The starting design is a helical minibinder of 79 residues, set against a winged helix-turn-helix domain-containing protein from Nocardioides.

The target sequence, possibly a single domain of that protein: MLAVQDVRLDPETGQVWRGDDEIRLARKELQLLRALMARPGDIVTRGELMSEVWQTSFYTSSKTIDVHLGWLRRKLGDDPRNPTLITTHRGRGLRFETHAAGRGA

The starting binder: QSFIELFLELANNPKLRKIVRDLVKLVKKEIGKKSSKEIIAKISEFVEENAPLVDDEEEEELFEDMFDFFVAFVELQEQ

Predicted starting complex, target first:
């Protein structure tokens, strides 16, 4: 069981919760969340995310990550203008925050 | 997942087939007139507008694969 803040993810079943609410995620949203929650507080590069989630170099744009991140944030209730769960670090990657610190840098 | 399998699955779903057809029209209109970045932004907006119509897990998976395909297609046009 991965657990960071009030988000829980069972790697064996793929079940995800935000607080008491079970959240249904599509395959790539789940894989994106799992990759980030496996390294809480660390920046995961966009290259690592493309390799781990998309398992291909055919899609050469990280814009795919951004759109899937937007869908993931909406399902988790994580406001992209003031994220408390997943922050974007331009030029570096994405981070699942260990504390609800508000806006990332 | 092969490109052919994706399109066969989309064609077999009447709701997704209509969405794909409309997205093709959008892309055809913008190719050669806008940058890849601008077209991808329009694709993203279109996908977000149509996301509420997608209400089961299989449809959601196909919808996301469709988006990834069109982004890749548009980017290849610049190469």
């Amino acid at each position: 069981m991965l657990a960071v803040q009030d988000v829980r993810l069972d790697p064996e079943t793929g079940q995800v919760w935000r607080g008491d609410d079970e959240i249904r995620l599509a395959r790539k949203e789940l894989q994106l969340l799992r990759a980030l929650m496996a390294r809480p507080g660390d920046i995961v590069t966009r290259g690592e995310l493309m390799s781990e989630v998309w398992q291909t170099s055919f899609y050469t744009s990280s814009k795919t990550i951004d759109v899937h991140l937007g869908w993931l944030r909406r399902k988790l209730g994580d406001d992209p203008r003031n994220p408390t769960l997943i922050t974007t670090h331009r030029g570096r990657g994405l981070r699942f925050e260990t504390h609800a610190a508000g806006r990332g840098a | 997942q092969s490109f052919i399998e994706l399109f066969l699955e989309l064609a077999n779903n009447p709701k997704l087939r209509k969405i794909v057809r409309d997205l093709v029209k959008l892309v055809k209109k913008e190719i050669g007139k806008k940058s890849s970045k601008e077209i991808i932004a329009k694709i993203s907006e279109f996908v977000e507008e149509n996301a509420p119509l997608v209400d089961d897990e299989e449809e959601e998976e196909l919808f996301e694969d469709m988006f990834d395909f069109f982004v890749a297609f548009v980017e290849l046009q610049e190469q």

All structures and changes in binding described here are computed, and none is measured.

The binder lies against the target mainly through helix 4. Its acidic residues meet the target's basic ones: E60 pairs with R24 and K75, E61 with R27, D65 with R27 and K28, and D68 with K28. Binder E64 and F67 rest against target W71, joined by V47 and E48 from helix 3. Farther along, binder A72, E75 and L76 reach the target loop spanning F58 to S61.

Round 1 changes F to K at position 69 in helix 4, where the phenylalanine only grazes target Y59. The mutation is predicted to be harmless but brings no gain, so the starting sequence remains the working design. K69 finds no lasting partner. Elsewhere, binder E64 gains a hydrogen bond to target H68, while binder E48 loses its packing against W71 and binder D68 its salt bridge to K28. The ring at position 69 probably contributes little to the interface.

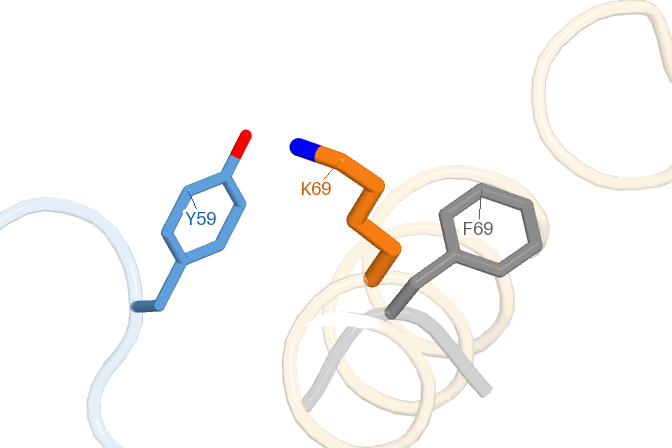
F to K at position 69 beside target Y59, with the old side chain in gray, the new one in orange and the target residue in blue. Only one of the repeated predictions is pictured each time, with dashes for its possible hydrogen bonds; the text goes by what most predictions agree on, which may be fewer bonds.

Round 2 tries E to Y at position 60. This helix 4 glutamate forms salt bridges with target R24 and K75 and touches A26. The variant ranks lower and is dropped. Its placement is too uncertain to read contacts from, but a neutral ring presumably cannot replace a carboxylate beside these basic residues.

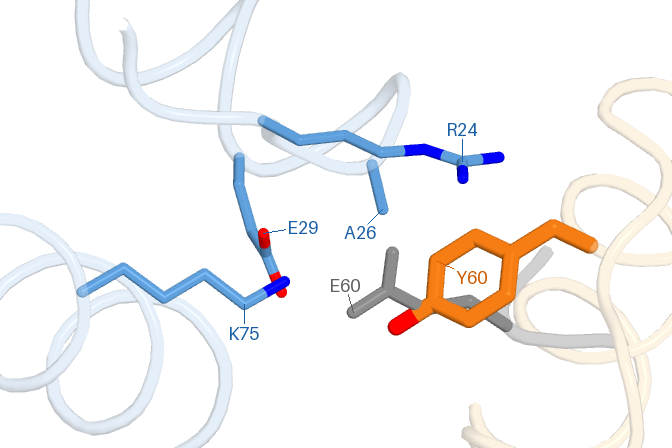
E to Y at position 60, with target R24, A26, E29 and K75.

In round 3 the mutation is D to W at position 56, a binder loop residue in marginal contact with target R24. It is predicted to impair binding and is not kept. No reliable pose emerges, and so faint an original contact does little to explain the loss.

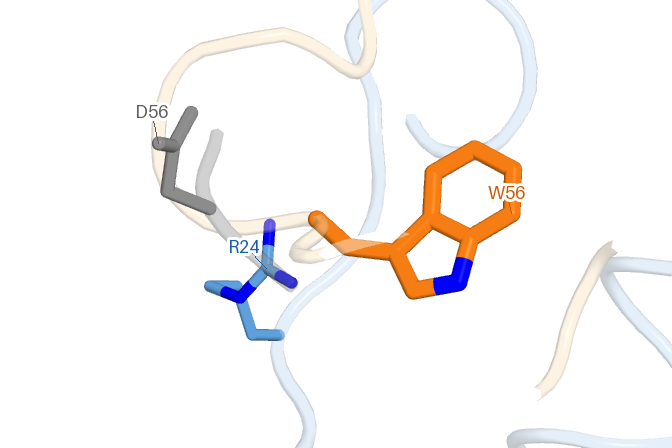
D to W at position 56 near target R24, with the variant laid onto the earlier design's pose.

Round 4 makes D to R at position 68 in helix 4. The aspartate pairs with target K28 and hydrogen bonds to W54 and H68. The change is computed to be unfavorable, and D68 stays. The variant cannot be placed with confidence. Arginine would bring a positive charge toward K28 and remove a hydrogen bond acceptor, either of which could account for the result.

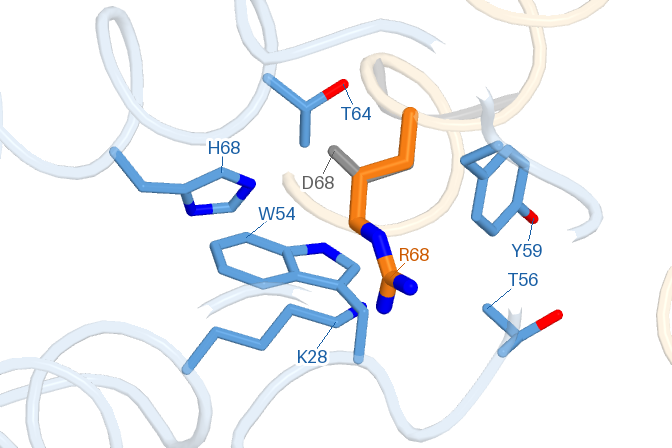
D to R at position 68, overlaid on the earlier pose, among target residues including K28, W54 and H68.

Round 5 introduces E to L at position 57, early in helix 4, where the glutamate just brushes target R24. The predicted gain is large, and this becomes the working design. L57 settles against target A26. Binder E64 gains a hydrogen bond to target H68, though binder E48 loses its packing against W71 and binder E60 its salt bridge to R24. Leucine likely helps by covering a small nonpolar spot that glutamate leaves unused.

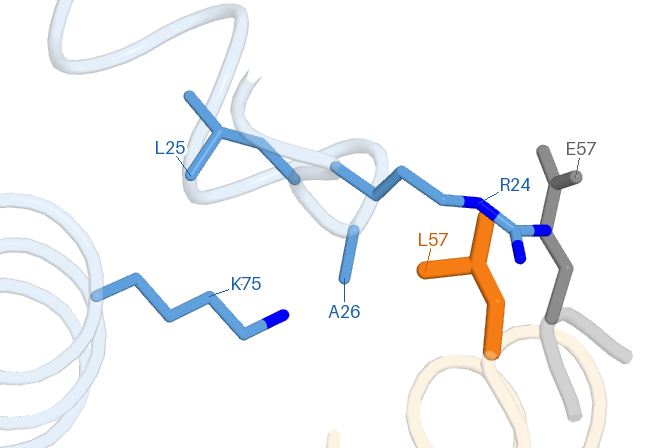
E to L at position 57, with target R24, L25, A26 and K75.

Round 6 tests E to F at position 64, in the middle of helix 4. The glutamate touches target E29, H68 and W71, hydrogen bonding to H68 while sitting near the like charge of E29. The variant ranks far lower and is set aside. F64 contacts target A26, E29, H68 and W71, but the hydrogen bond is gone, and binder F67 loses touch with H68. The site seems to need a polar group more than added bulk.

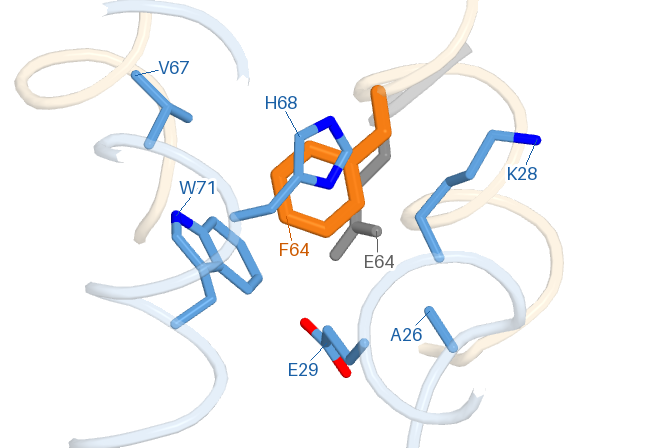
E to F at position 64, among target residues including A26, E29, H68 and W71.

Round 7 changes L to Q at position 57, where the leucine rests on target A26. A large predicted loss follows, so leucine is retained. Q57 holds no steady contact, and binder E64 shifts from target E29 toward A26 and K28. Since glutamine is also neutral, the advantage of leucine probably comes from nonpolar packing more than from removing a charge.

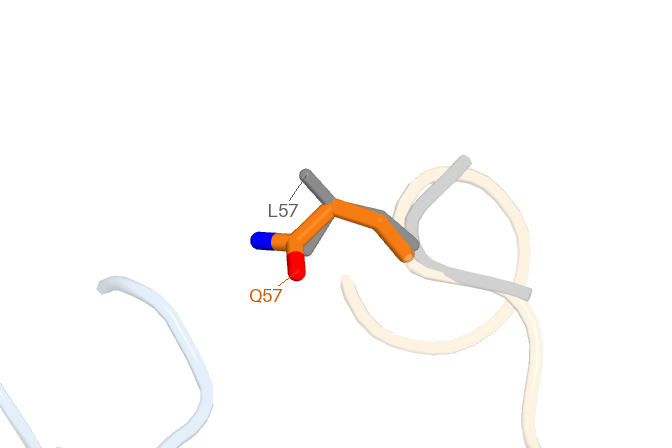
L to Q at position 57, with the old binder laid onto the new pose and no target residue near enough to draw.

Round 8 replaces the same leucine beside target A26, with L to K at position 57. This is predicted to be very harmful and is discarded. The pose is uncertain. Lysine would put a positive charge near target R24 and K75, and the preference for leucine over E, Q and K suggests a hydrophobic site.

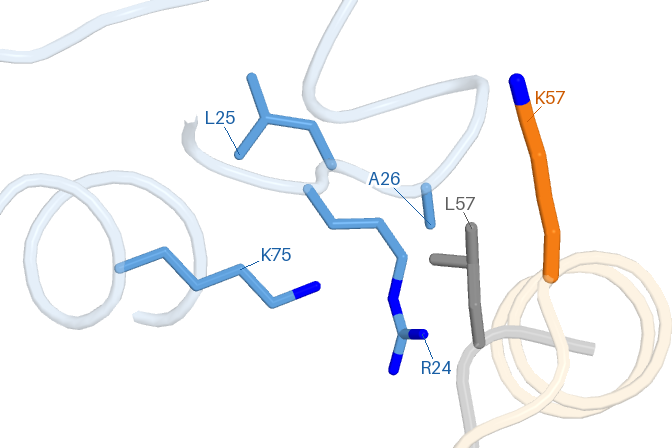
L to K at position 57, with target R24, L25, A26 and K75.

Round 9 turns to D to L at position 65, a helix 4 aspartate that bridges to target R27 and K28. The mutation is computed to be strongly unfavorable and is not carried forward. There is no dependable structure to inspect, but leucine cannot form salt bridges, which is the likely cost.

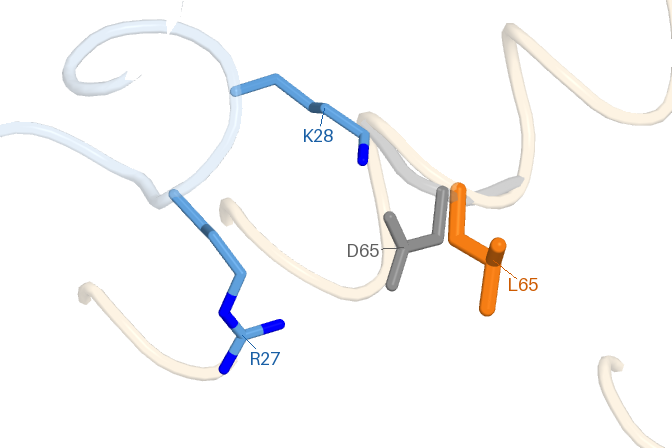
D to L at position 65, with target R27 and K28.

Round 10 tries D to F at position 65, again replacing the partner of target R27 and K28. It is predicted to impair binding severely, and the aspartate remains. This variant also lacks a trustworthy pose. With aliphatic and aromatic replacements both ranking far lower, the negative charge appears to be what matters.

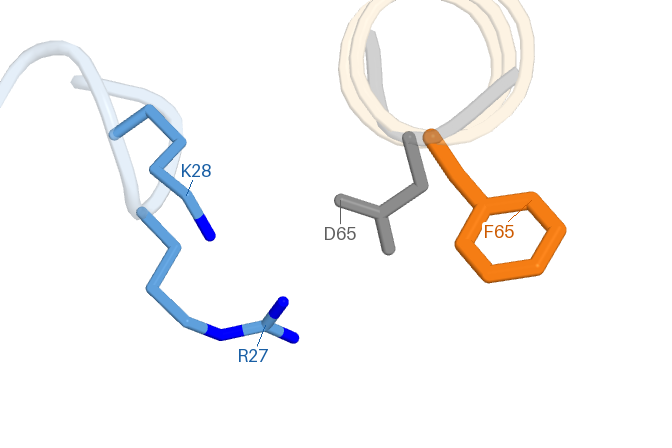
D to F at position 65, with target R27 and K28.

In round 11 the mutation is F to W at position 67 in helix 4, whose ring nestles among target T64, V67, H68 and W71. The variant ranks far lower, leaving the working design unchanged. Its contacts cannot be assigned reliably. The larger indole may not fit a space that accommodates phenylalanine.

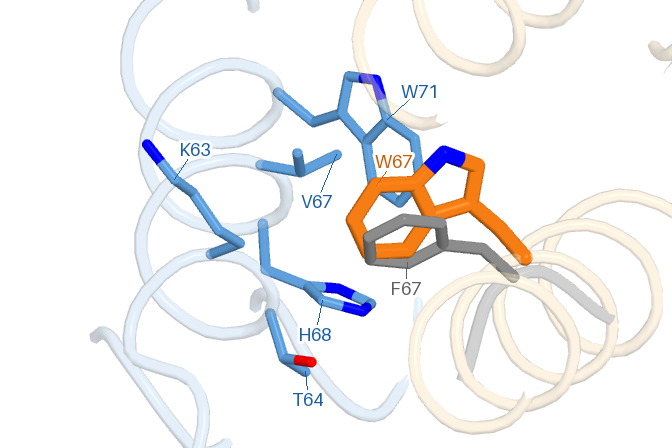
F to W at position 67, with target K63, T64, V67, H68 and W71.

Round 12 makes A to D at position 41 in helix 3, where the alanine has no steady contact with the target. The mutation is predicted to improve binding and joins L57 in the working design. D41 forms a salt bridge with target K63, while the one between binder E48 and target R74 is lost. The new charge pair plausibly anchors this part of helix 3 well enough to outweigh that.

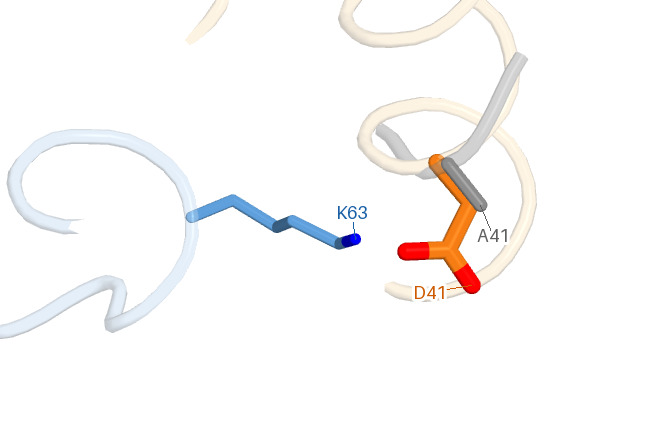
A to D at position 41, with target K63.

Round 13 changes K to D at position 37, a turn earlier in helix 3, where the lysine has no regular target partner. The result is a predicted loss, and K37 stays. D37 finds no partner either. Binder E48 gains a hydrogen bond to target W71 and a salt bridge to R74, while binder F63 loses contact with W71. These mixed shifts give no clear explanation.

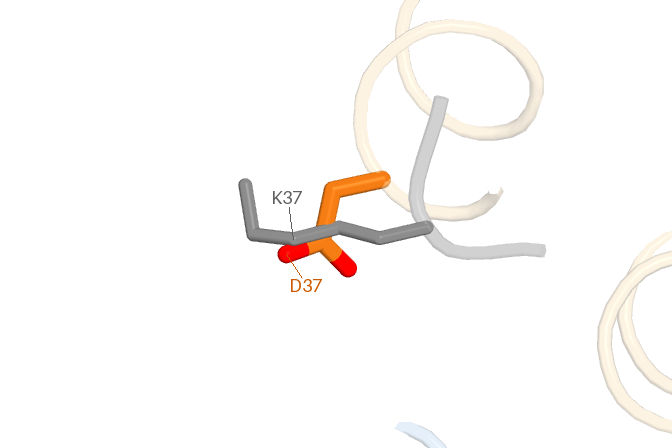
K to D at position 37, with no target residue close enough to draw.

Round 14 tests S to L at position 44, a helix 3 serine lightly touching target K63 and V67. The change is computed to be highly unfavorable and is dropped. L44 reaches target W71, but binder F63 loses that contact, and binder E64 gives up its packing against E29 and its hydrogen bond to H68. The bulkier side chain may push its neighbors out of place.

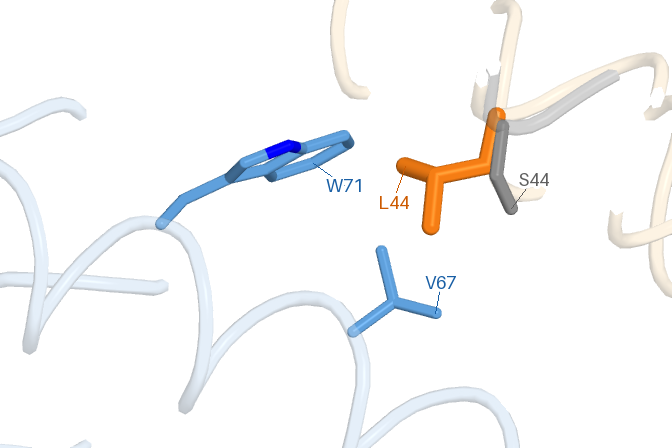
S to L at position 44 with target V67 and W71, the old binder laid onto the new pose.

Round 15 introduces E to Q at position 64, where the glutamate lies against target H68 and W71, hydrogen bonds to H68 and sits close to the acidic E29. This variant ranks higher and becomes the working design. Q64 still touches H68 and W71 but now hydrogen bonds to E29, and binder E75 gains a hydrogen bond to the backbone of target T60. The amide probably turns a repulsion into an attraction, whereas phenylalanine removes the charge without offering any hydrogen bond.

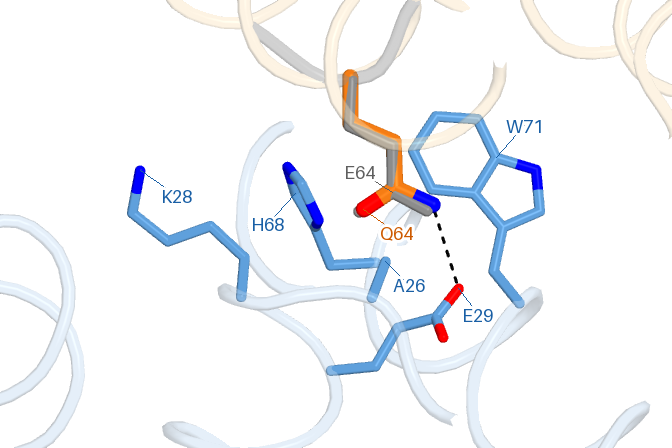
E to Q at position 64, with target A26, K28, E29, H68 and W71.

Round 16 applies K to D at position 37 to the design carrying Q64, in which the lysine still has no steady target contact. It is predicted to be harmful and is not kept. D37 does not engage the target, and distant binder E75 loses its hydrogen bonds to target T60. Nothing at the mutated site explains the loss in either background, though the lysine may support the binder's own fold.

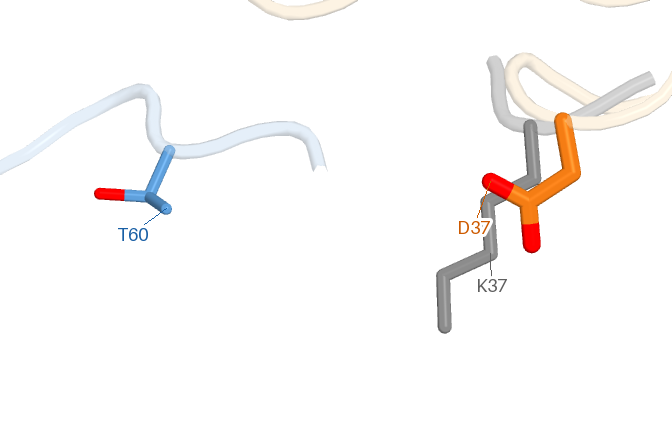
K to D at position 37, with target T60.

The best design overall combines E to L at position 57, A to D at position 41 and E to Q at position 64. It ranks far higher than the start, and its interface is predicted with confidence.

Its sequence: QSFIELFLELANNPKLRKIVRDLVKLVKKEIGKKSSKEIIDKISEFVEENAPLVDDLEEEELFQDMFDFFVAFVELQEQ

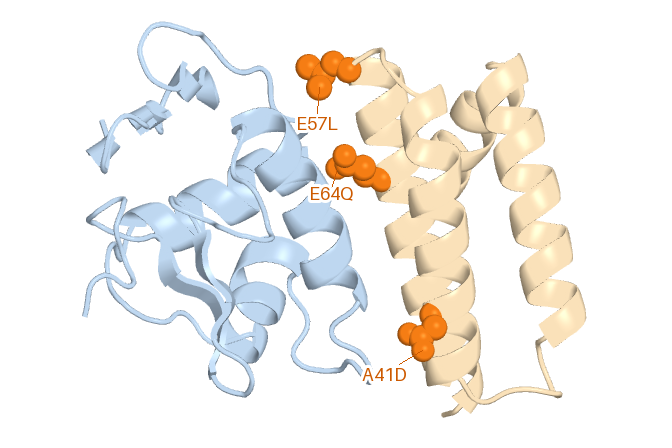
The final complex, with the target in pale blue, the binder in pale orange and the side chains that differ from the start as orange spheres.

Against this target, the predictions favor a nonpolar center bordered by acidic side chains. Binder V47, F63 and F67 gather around target W71, with phenylalanine preferred to tryptophan at position 67. Around them, binder E60 pairs with target K75, E61 and D65 with R27, D68 with K28, and D41 with K63, while binder E75 holds the target loop at Y59 and T60. Position 57 does best with a hydrophobic leucine against target A26, and position 64 with a neutral amide that can hydrogen bond to target E29. The predictions disfavor trading the acids at positions 60, 65 and 68 for the hydrophobic or basic residues tried, placing polar or charged residues at 57, adding bulk at 44, 64 or 67, and replacing the lysine at 37 with aspartate.